An arginine on a loop of a cystatin-A-like protein from Mytilus stands out at this site, with both chains of the starting antibody Fv gathered around it. All structures and binding outcomes described here come from computation rather than measurement.

The target sequence: MADIIIGGYEDEQRSDVEVQALVDNNPEMRTDVQRARHGIDPGHMTSLTYRRQIVAGTNFIVKVFTENNEYLLLFIFQSLPYTKEQPKLTSLRVTSAIETF

The starting design: VH: QVQLVQSGSELKKPGASVKVSCKASEYTFTGSFINWVKQAPGQGFEWMGWIFTKNGVPTYAQGFTGRFVFSLDTSVSTAYLQISSLKAEDTATYYCANYDNSALAYWGQGTTVTVSS VL: DVVMTQTPPSLPVNPGEPASISCRSSQSLLAAFGNNRLHWYLQKPGQSPQLLIYKASNRASGVPDRFSGSGSGTDFTLKISWVEAEDVGVYFCSQSLGTTDTFGGGTKLEIK

Predicted complex (target, then binder):
């Protein structure tokens, strides 16, 4: 019944405070984004929408708007709660206001 | 605590235009999504969409992509709803609203637009 | 769009009686972190709406504890453990899943 490892991404949903916290509460998230953007500092990243995939933990794709007026898709992995690990940026992609994902 | 203050009610003829304002505190306005909601007399609510204050880019619900324009004046922390080519079915109370915890927690007092021959 | 079906459309009650309002969605409203994106509002006569319950079961600030919300997925209930005269108005459920908001048709609560 539960095949967590193979589960697909859910439909795009509007962000909420807990999804924004994935971006805000990890002190390294902004610097990791800056590194992946070759030194471009995104500033505060406002989460707009997301999709999630239940695995051993949760994969998130979070669409954010940066202070450079750019749209990014942040691929973030949140491990299971008992690990007590911070969410980690696994990759990112530049996107646009209108691109669905 | 949080207040959204709207402009006064309007009586208009068909074919005219109207511009409704929604003023927020600078703190409430910055980085927020100002929503517009329509309530026809004796009816429920239709979400019209929002405008994001950081970029001024509106998102319109289906059905509100034509004669309806959302805009901002960030210098006075104010959002606007403009309706052109007014029709009788535009007669409604229009609310601005802002989210908290994904719910529309803060509402303006409403602006009633009446379109009458 | 997610369709919200609200029952009953009219609810006459005597003061001091309990009241219950049902809201059903066309798809599950359960989002990340266990949150049901279902909210309840009251519009008193001549007023703008006020938020009562957010995310199915959380009372908004200043809302009396005689109001409670329950349910998950597609079926939700607002309960008033005893009705007072100031509770008169129209109650609406709404959903904030996906990229649009939609509202139920409303339940007019009247004192009998």
């Amino acid at each position: 019944m539960a095949d967590i490892i193979i589960g697909g991404y859910e439909d795009e949903q509007r962000s909420d405070v807990e999804v924004q916290a994935l971006v805000d509460n990890n002190p390294e998230m902004r610097t990791d984004v800056q590194r992946a953007r070759h030194g471009i500092d995104p500033g505060h990243m406002t989460s707009l929408t997301y999709r999630r995939q239940i695995v051993a933990g949760t994969n998130f794709i979070v669409k954010v708007f940066t202070e450079n007026n750019e749209y990014l898709l942040l691929f973030i992995f949140q491990s299971l709660p008992y690990t007590k690990e911070q969410p980690k940026l696994t990759s990112l992609r530049v996107t646009s206001a209108i691109e669905t994902f | 605590q949080v207040q959204l203050v709207q402009s006064g009610s309007e009586l208009k003829k068909p074919g005219a235009s109207v511009k409704v304002s929604c003023k927020a505190s600078e703190y409430t306005f910055t980085g927020s999504f100002i929503n517009w909601v329509k309530q026809a007399p004796g009816q429920g609510f239709e979400w019209m969409g929002w405008i994001f204050t950081k970029n001024g880019v509106p998102t319109y619900a289906q059905g509100f992509t034509g004669r309806f324009v959302f805009s901002l004046d960030t210098s006075v922390s104010t959002a606007y709803l403009q309706i052109s080519s007014l029709k009788a079915e535009d007669t409604a109370t229009y609310y601005c609203a802002n989210y908290d915890n994904s719910a529309l927690a803060y509402w303006g007092q409403g602006t009633t637009v009446t379109v009458s021959s | 769009d997610v369709v919200m079906t609200q029952t009953p459309p009219s609810l006459p009650v005597n003061p001091g009686e309990p009241a219950s309002i049902s809201c059903r969605s066309s798809q599950s409203l359960l989002a990340a972190f266990g949150n049901n994106r279902l909210h309840w509002y009251l519009q008193k006569p001549g007023q703008s709406p006020q938020l009562l319950i957010y995310k199915a079961s959380n009372r908004a600030s200043g809302v009396p504890d005689r109001f409670s919300g329950s349910g998950s997925g597609t079926d939700f209930t607002l309960k008033i453990s005893w009705v007072e005269a100031e509770d008169v108005g129209v109650y609406f459920c709404s959903q904030s899943l996906g990229t649009t908001d939609t509202f139920g048709g409303g339940t007019k609560l009247e004192i009998k």

Numbering is sequential along each chain; binder residues are marked heavy or light, and all others belong to the target. The arginine, Arg14, forms a salt bridge with light Asp101, rests against heavy Trp50 and hydrogen-bonds to the CDR-L3 backbone. CDR-L1 covers Asp16, Glu18 and a hydrophobic patch around Val19 and Phe60, while the heavy chain lies against Thr46, Leu48 and Phe65.

Round 1 tries heavy K54Y + light L97P, which scores far below the starting design. Heavy Lys54 normally hydrogen-bonds to Thr46 and leans on Phe65, while light Leu97 touches Gln13 and holds Arg14 through its backbone. The variant cannot be placed reliably. Proline may distort the loop around Arg14, but either replacement could be responsible.

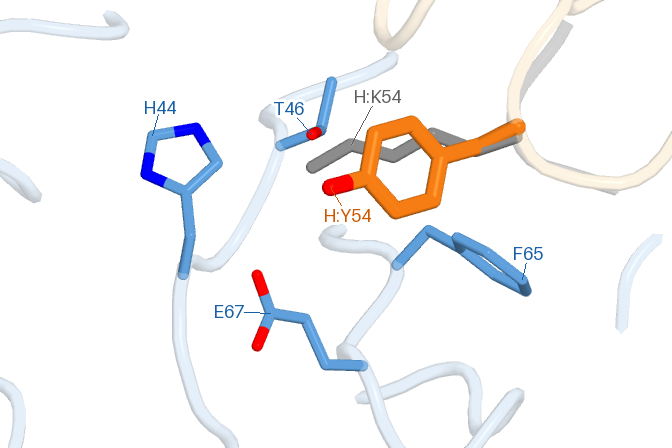
Heavy K54Y is overlaid on the earlier pose, with the old side chain gray, the new one orange, and target His44, Thr46, Phe65 and Glu67 blue. Only one of the repeated predictions is pictured each time, with dashes for its possible hydrogen bonds; some don't hold up in repeat predictions, and the text doesn't count them.

In round 2, light S96A + light L97I leaves computed binding about level and is not kept. Light Ile97 still meets Gln13, though both positions lose their backbone hydrogen bonds to Arg14. The arginine's other partners presumably suffice.

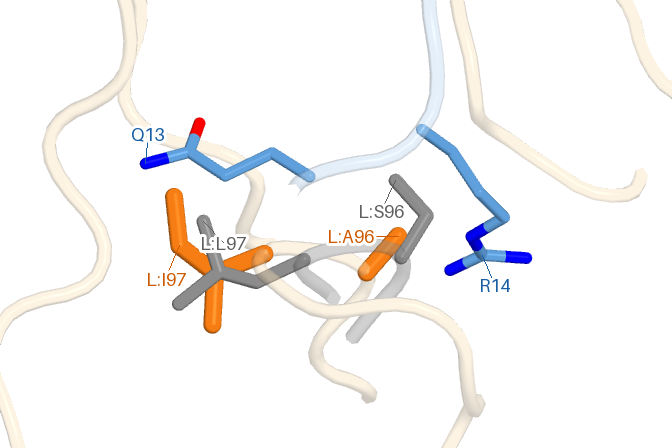
Light S96A and L97I are shown with target Gln13 and Arg14.

With light A32W in round 3, computed binding drops sharply. Light Ala32 nestles against Tyr50 and Arg52, its backbone hydrogen-bonded to Tyr50. Tryptophan yields no dependable pose, which suggests that an indole is too large for this space.

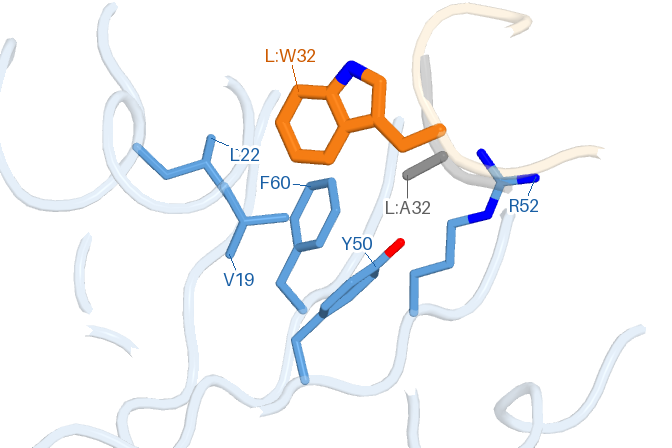
Light A32W appears among target Val19, Leu22, Tyr50, Arg52 and Phe60.

Round 4, heavy F52P + light G98L, scores about the same as the start and is set aside. Heavy Pro52 gives up the phenyl ring's contacts with Thr46, Leu48 and Phe65. Light Leu98 only brushes Asp11 through Arg14, and several backbone bonds to Arg14 disappear. New packing by heavy Val57 on Ala97 and heavy Tyr99 on Arg14 may compensate.

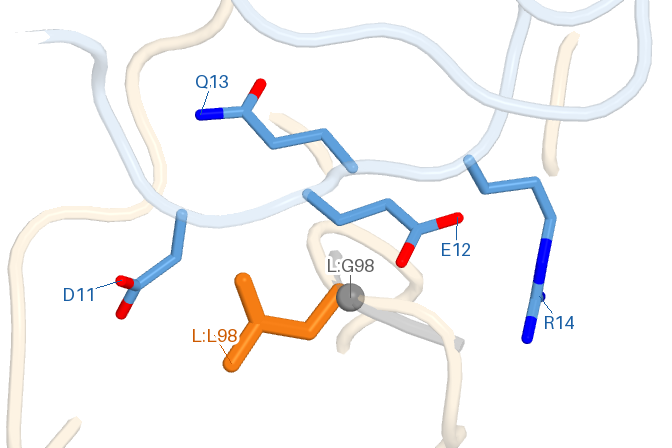
Light G98L is drawn beside target Asp11, Glu12, Gln13 and Arg14.

Light A32I + light G98T underperforms in silico in round 5. Light Ile32 reaches Glu18, Val19 and Phe60 but loses the bond to Tyr50, and light Phe33 comes away from Leu22 and Phe60, as though crowded out by its larger neighbour. Light Thr98 hardly engages Arg14, and the backbone bonds shift to the flanking residues. The two effects cannot be separated.

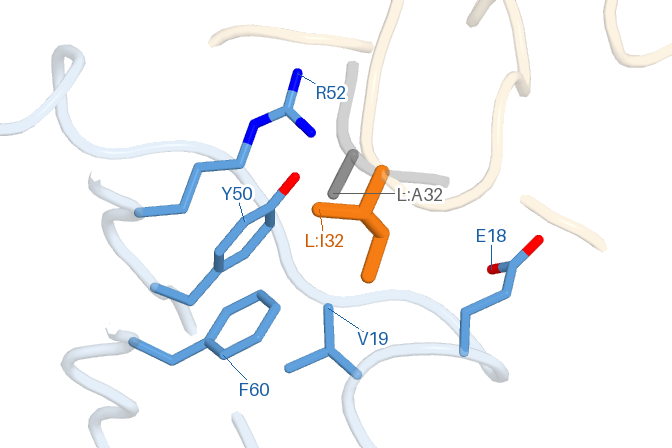
Light A32I is shown with target Glu18, Val19, Tyr50, Arg52 and Phe60.

Round 6 combines heavy F52L + light F33R + light L97S and is predicted to diminish binding greatly. No credible pose emerges. All three original residues supply packing, with light Phe33 lying against Glu18, Val19, Leu22 and Phe60. That mostly nonpolar patch seems a poor home for arginine, although the other replacements may contribute.

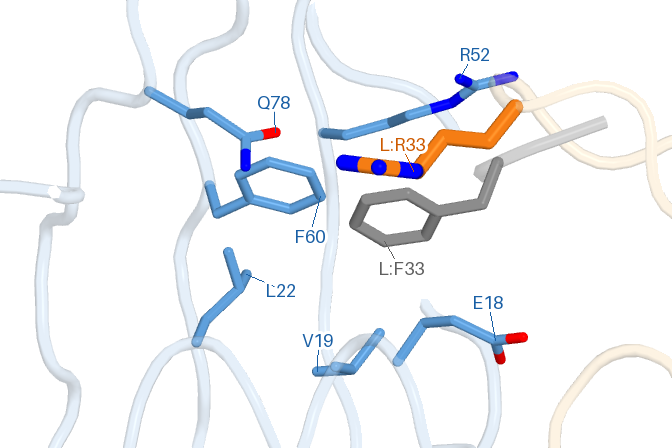
Light F33R is overlaid on the earlier pose near target Glu18, Val19, Leu22 and Phe60.

In round 7, heavy F52I + light L97E + light G98T scores far below the start. It removes an aromatic ring from the target's strands and alters two residues whose backbones hold Arg14. Without a trustworthy pose, the contacts cannot say which matters most.

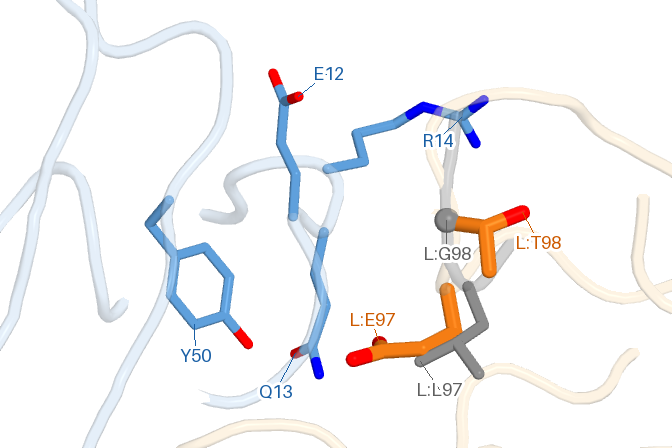
Light L97E and G98T appear with target Glu12, Gln13, Arg14 and Tyr50.

Round 8 brings heavy Y99W + light A32W + light F33R, and computed binding falls steeply. The complex cannot be modelled with confidence. Light A32W is already damaging alone, so the result says little about disturbing heavy Tyr99's hydrogen bond to Arg14 or light Phe33's packing.

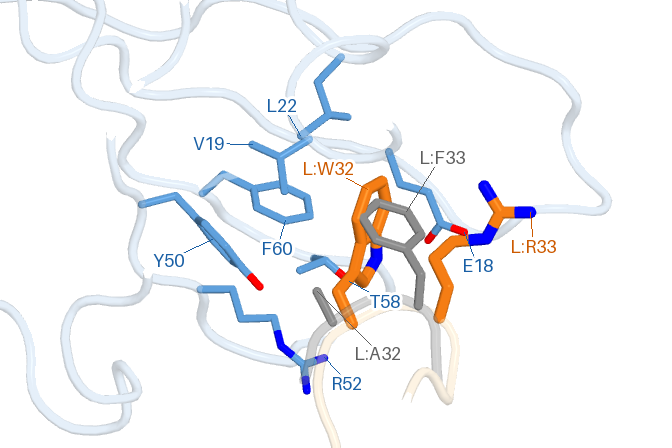
Light A32W and F33R are drawn with target Glu18, Val19, Leu22, Tyr50, Arg52 and Phe60.

Light F33Y + light D101R, in round 9, underperforms badly in silico and gives no settled pose. The likeliest cause is the charge reversal, which puts a positive side chain where light Asp101 pairs with Arg14. A new hydroxyl in the hydrophobic patch could add to the cost.

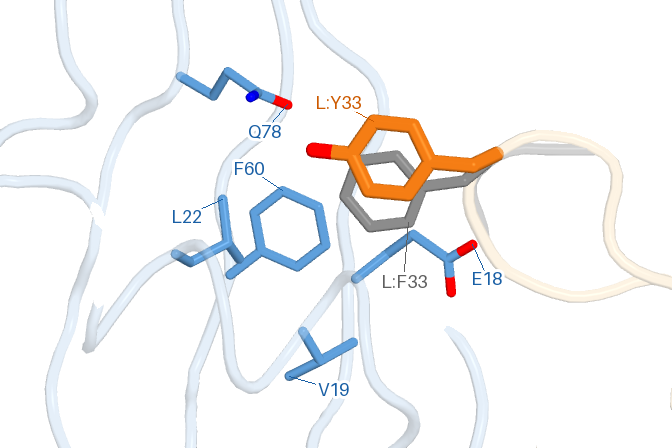
Light F33Y is overlaid on the earlier pose beside target Glu18, Val19, Leu22, Phe60 and Gln78.

Round 10 tests heavy F33W, which scores above the start and becomes the best design so far. In CDR-H1, the phenylalanine touches Leu48, whereas the tryptophan lies against Thr46; heavy Phe52 meanwhile loses contact with Phe65. The broader ring may cover this strand more effectively.

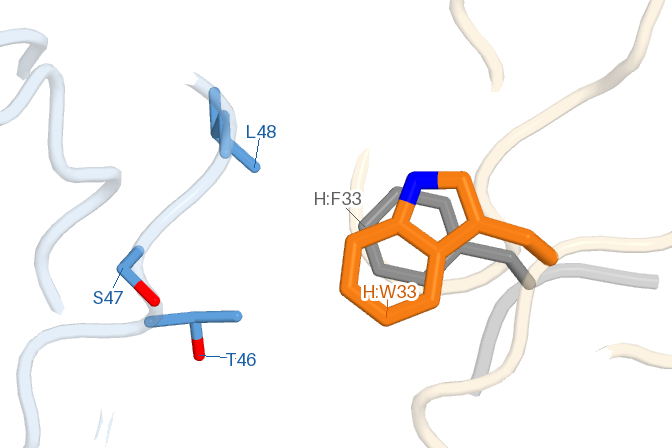
Heavy F33W is shown with target Thr46, Ser47 and Leu48.

Adding heavy N101D in round 11 sends computed binding down. The CDR-H3 asparagine only grazes Asp16 and Val17. The aspartate packs against Val17 but brings a negative charge close to Asp16, so repulsion is a plausible cost. Elsewhere, heavy Trp33 gains Leu48 and light Phe33 loses Leu22.

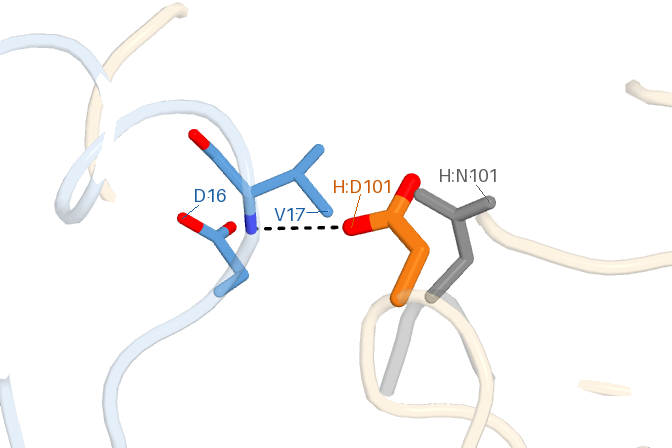
Heavy N101D appears beside target Asp16 and Val17.

Round 12, light R37I, scores far below the best design so far. Light Arg37 forms a salt bridge with Asp16 and hydrogen-bonds to the backbone of Arg14, holding the target loop at both residues. Isoleucine's side chain can do neither, which probably explains why no reliable pose remains.

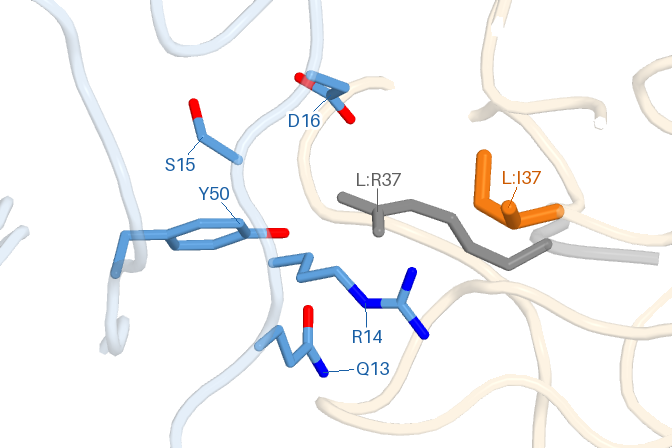
Light R37I is drawn with target Gln13, Arg14, Ser15, Asp16 and Tyr50.

In round 13, light T99L leaves predicted binding essentially unchanged and is not retained. The leucine keeps the threonine's contact with Glu12 and extends to Gln13. Extra hydrocarbon against these polar residues seems to earn little by itself.

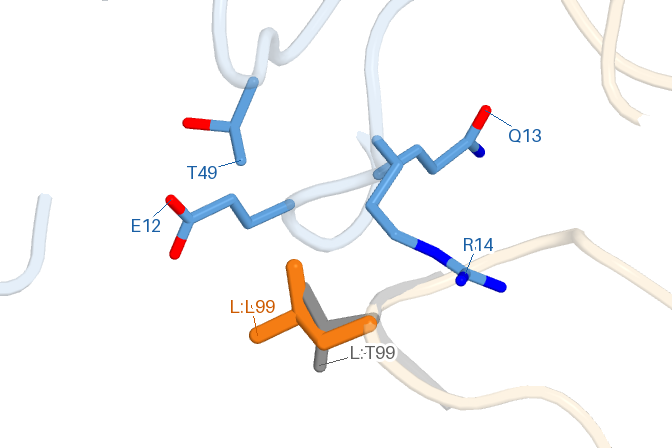
Light T99L is shown with target Glu12, Gln13, Arg14 and Thr49.

Round 14 introduces light L30F + light A31D + light T99I, a set predicted to diminish binding. Light Leu30 and light Ala31 only skim the target; the new phenylalanine finds no steady partner, and the aspartate approaches Asp16, where it may be repelled. Light Ile99 contacts Arg14 in place of Glu12. Light Ala32 also switches its backbone bond from Tyr50 to Arg52, and light Phe33 loses Leu22.

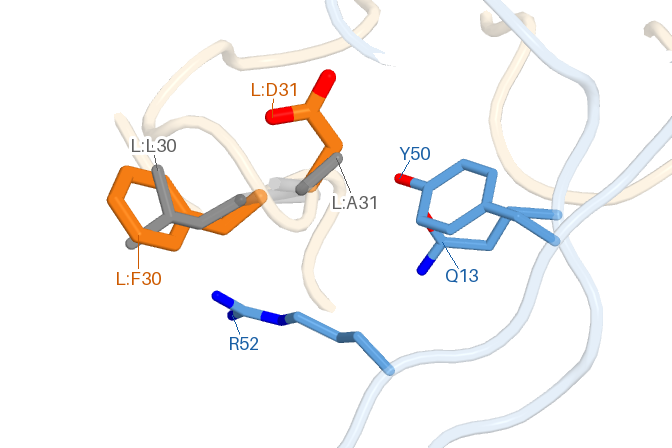
Light L30F and A31D appear with target Gln13, Tyr50 and Arg52.

Heavy N101D + light T99L, in round 15, scores level with the best design so far, which still carries only heavy F33W. Heavy Asp101 again sits against Val17 and near Asp16, and light Leu99 spans Glu12 and Gln13. The leucine appears to offset the aspartate's cost, and this time light Phe33 keeps Leu22.

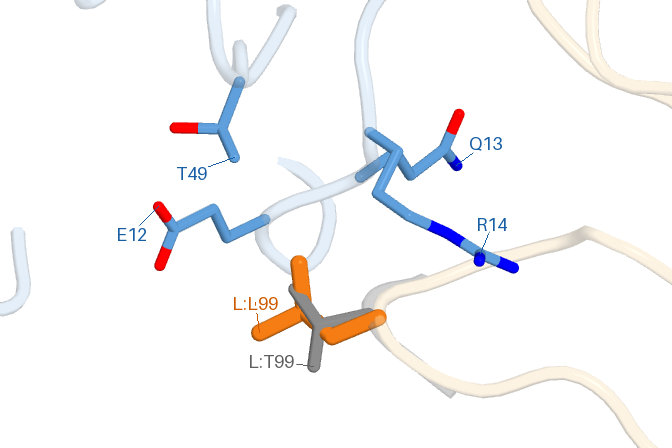
Light T99L is drawn near target Glu12, Gln13, Arg14 and Thr49.

In round 16, heavy Y99R + heavy N101D + light T99L outperforms the best design so far in silico, and all three are carried forward. Only heavy Y99R distinguishes this from round 15, so it makes the difference in this background. The contacts do not readily explain why: the tyrosine's hydrogen bond to Arg14 gives way to a nearby like charge, and heavy Lys54 loses its bond to Thr46. Heavy Asp101 does gain a hydrogen bond to the Val17 backbone, so the arginine may help position CDR-H3 or balance the local acidity.

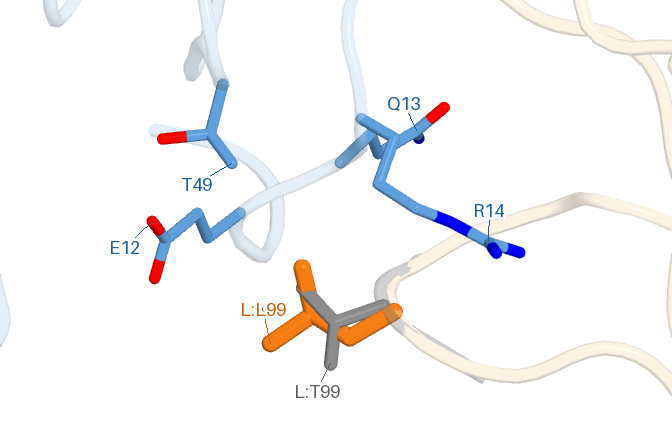
Light T99L appears alongside target Glu12, Gln13, Arg14 and Thr49.

Round 17 adds light G98T + light D101E, which is predicted to boost binding and is kept. Light Glu101 preserves the salt bridge to Arg14 with a longer side chain. Light Thr98 retains a backbone bond to the arginine, light Leu97 and light Leu99 gain such bonds, and light Ser96 and light Thr100 lose theirs. Light Asn35 also picks up a hydrogen bond to Asp16. The loop may now fit Arg14 better, though neither replacement can be credited alone.

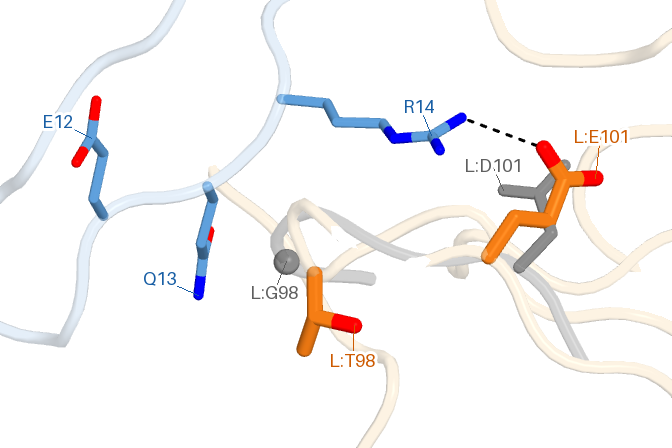
Light G98T and D101E are shown with target Glu12, Gln13 and Arg14.

With light L97T + light L99M + light T100D in round 18, computed binding goes far down. Light Thr97 loses the leucine's packing on Gln13 and its backbone bond to Arg14. Light Met99 trades Glu12 for Gln13, Arg14 and Thr49, while light Asp100, like the threonine before it, scarcely reaches Arg14. Light Asn35 also lets go of Asp16. These losses may outweigh the methionine's new contacts.

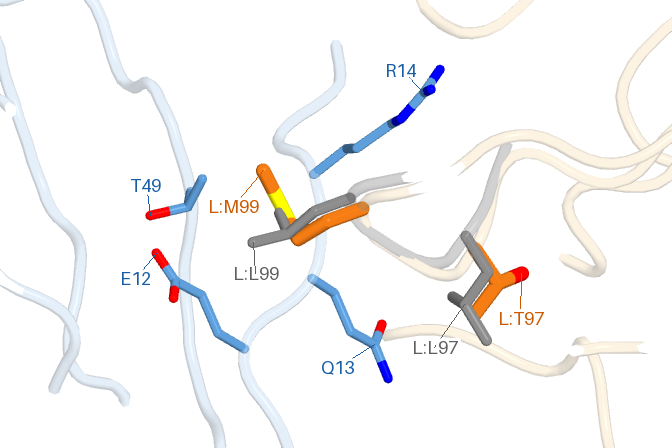
Light L97T and L99M are drawn with target Glu12, Gln13, Arg14 and Thr49.

The best design overall is that of round 17, carrying heavy F33W + heavy Y99R + heavy N101D + light G98T + light T99L + light D101E. It scores far above the start, and its interface is predicted with confidence.

Its sequence: VH: QVQLVQSGSELKKPGASVKVSCKASEYTFTGSWINWVKQAPGQGFEWMGWIFTKNGVPTYAQGFTGRFVFSLDTSVSTAYLQISSLKAEDTATYYCANRDDSALAYWGQGTTVTVSS VL: DVVMTQTPPSLPVNPGEPASISCRSSQSLLAAFGNNRLHWYLQKPGQSPQLLIYKASNRASGVPDRFSGSGSGTDFTLKISWVEAEDVGVYFCSQSLTLTETFGGGTKLEIK

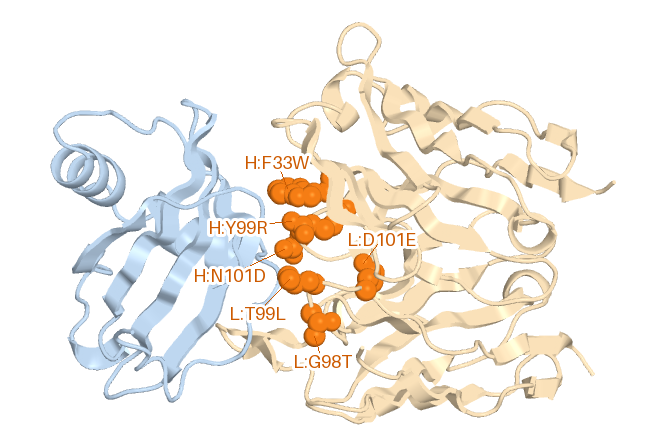
The whole final complex shows the target in pale blue and the binder in pale orange, with side chains that differ from the start as orange spheres.

The predictions favor a binder that surrounds Arg14, with an acidic side chain at light 101, the ring of heavy Trp50, and backbone hydrogen bonds from light 97 to 99. The exact pattern of those bonds can vary; the best version has leucine, threonine and leucine there, with glutamate at light 101. Asp16 is served by light Arg37, light Lys55 and light Asn35, with the most direct evidence supporting the arginine.

At the hydrophobic patch, they favor a small residue at light 32 beside phenylalanine at light 33, although the latter is never replaced alone. Against the strands, tryptophan is preferred to phenylalanine at heavy 33, while the ring at heavy 52 is dispensable in at least one combination. Aspartate at heavy 101 figures in a gain only alongside heavy Arg99 and light Leu99, so those three are best treated as a set.

They argue against bulk at light 32 and against losing the arginine at light 37. More tentatively, since the evidence comes from combinations, they disfavor positive charge at light 33 or light 101, and proline or polar side chains at light 97. A new acid near Asp16 is also best avoided unless other changes compensate for it.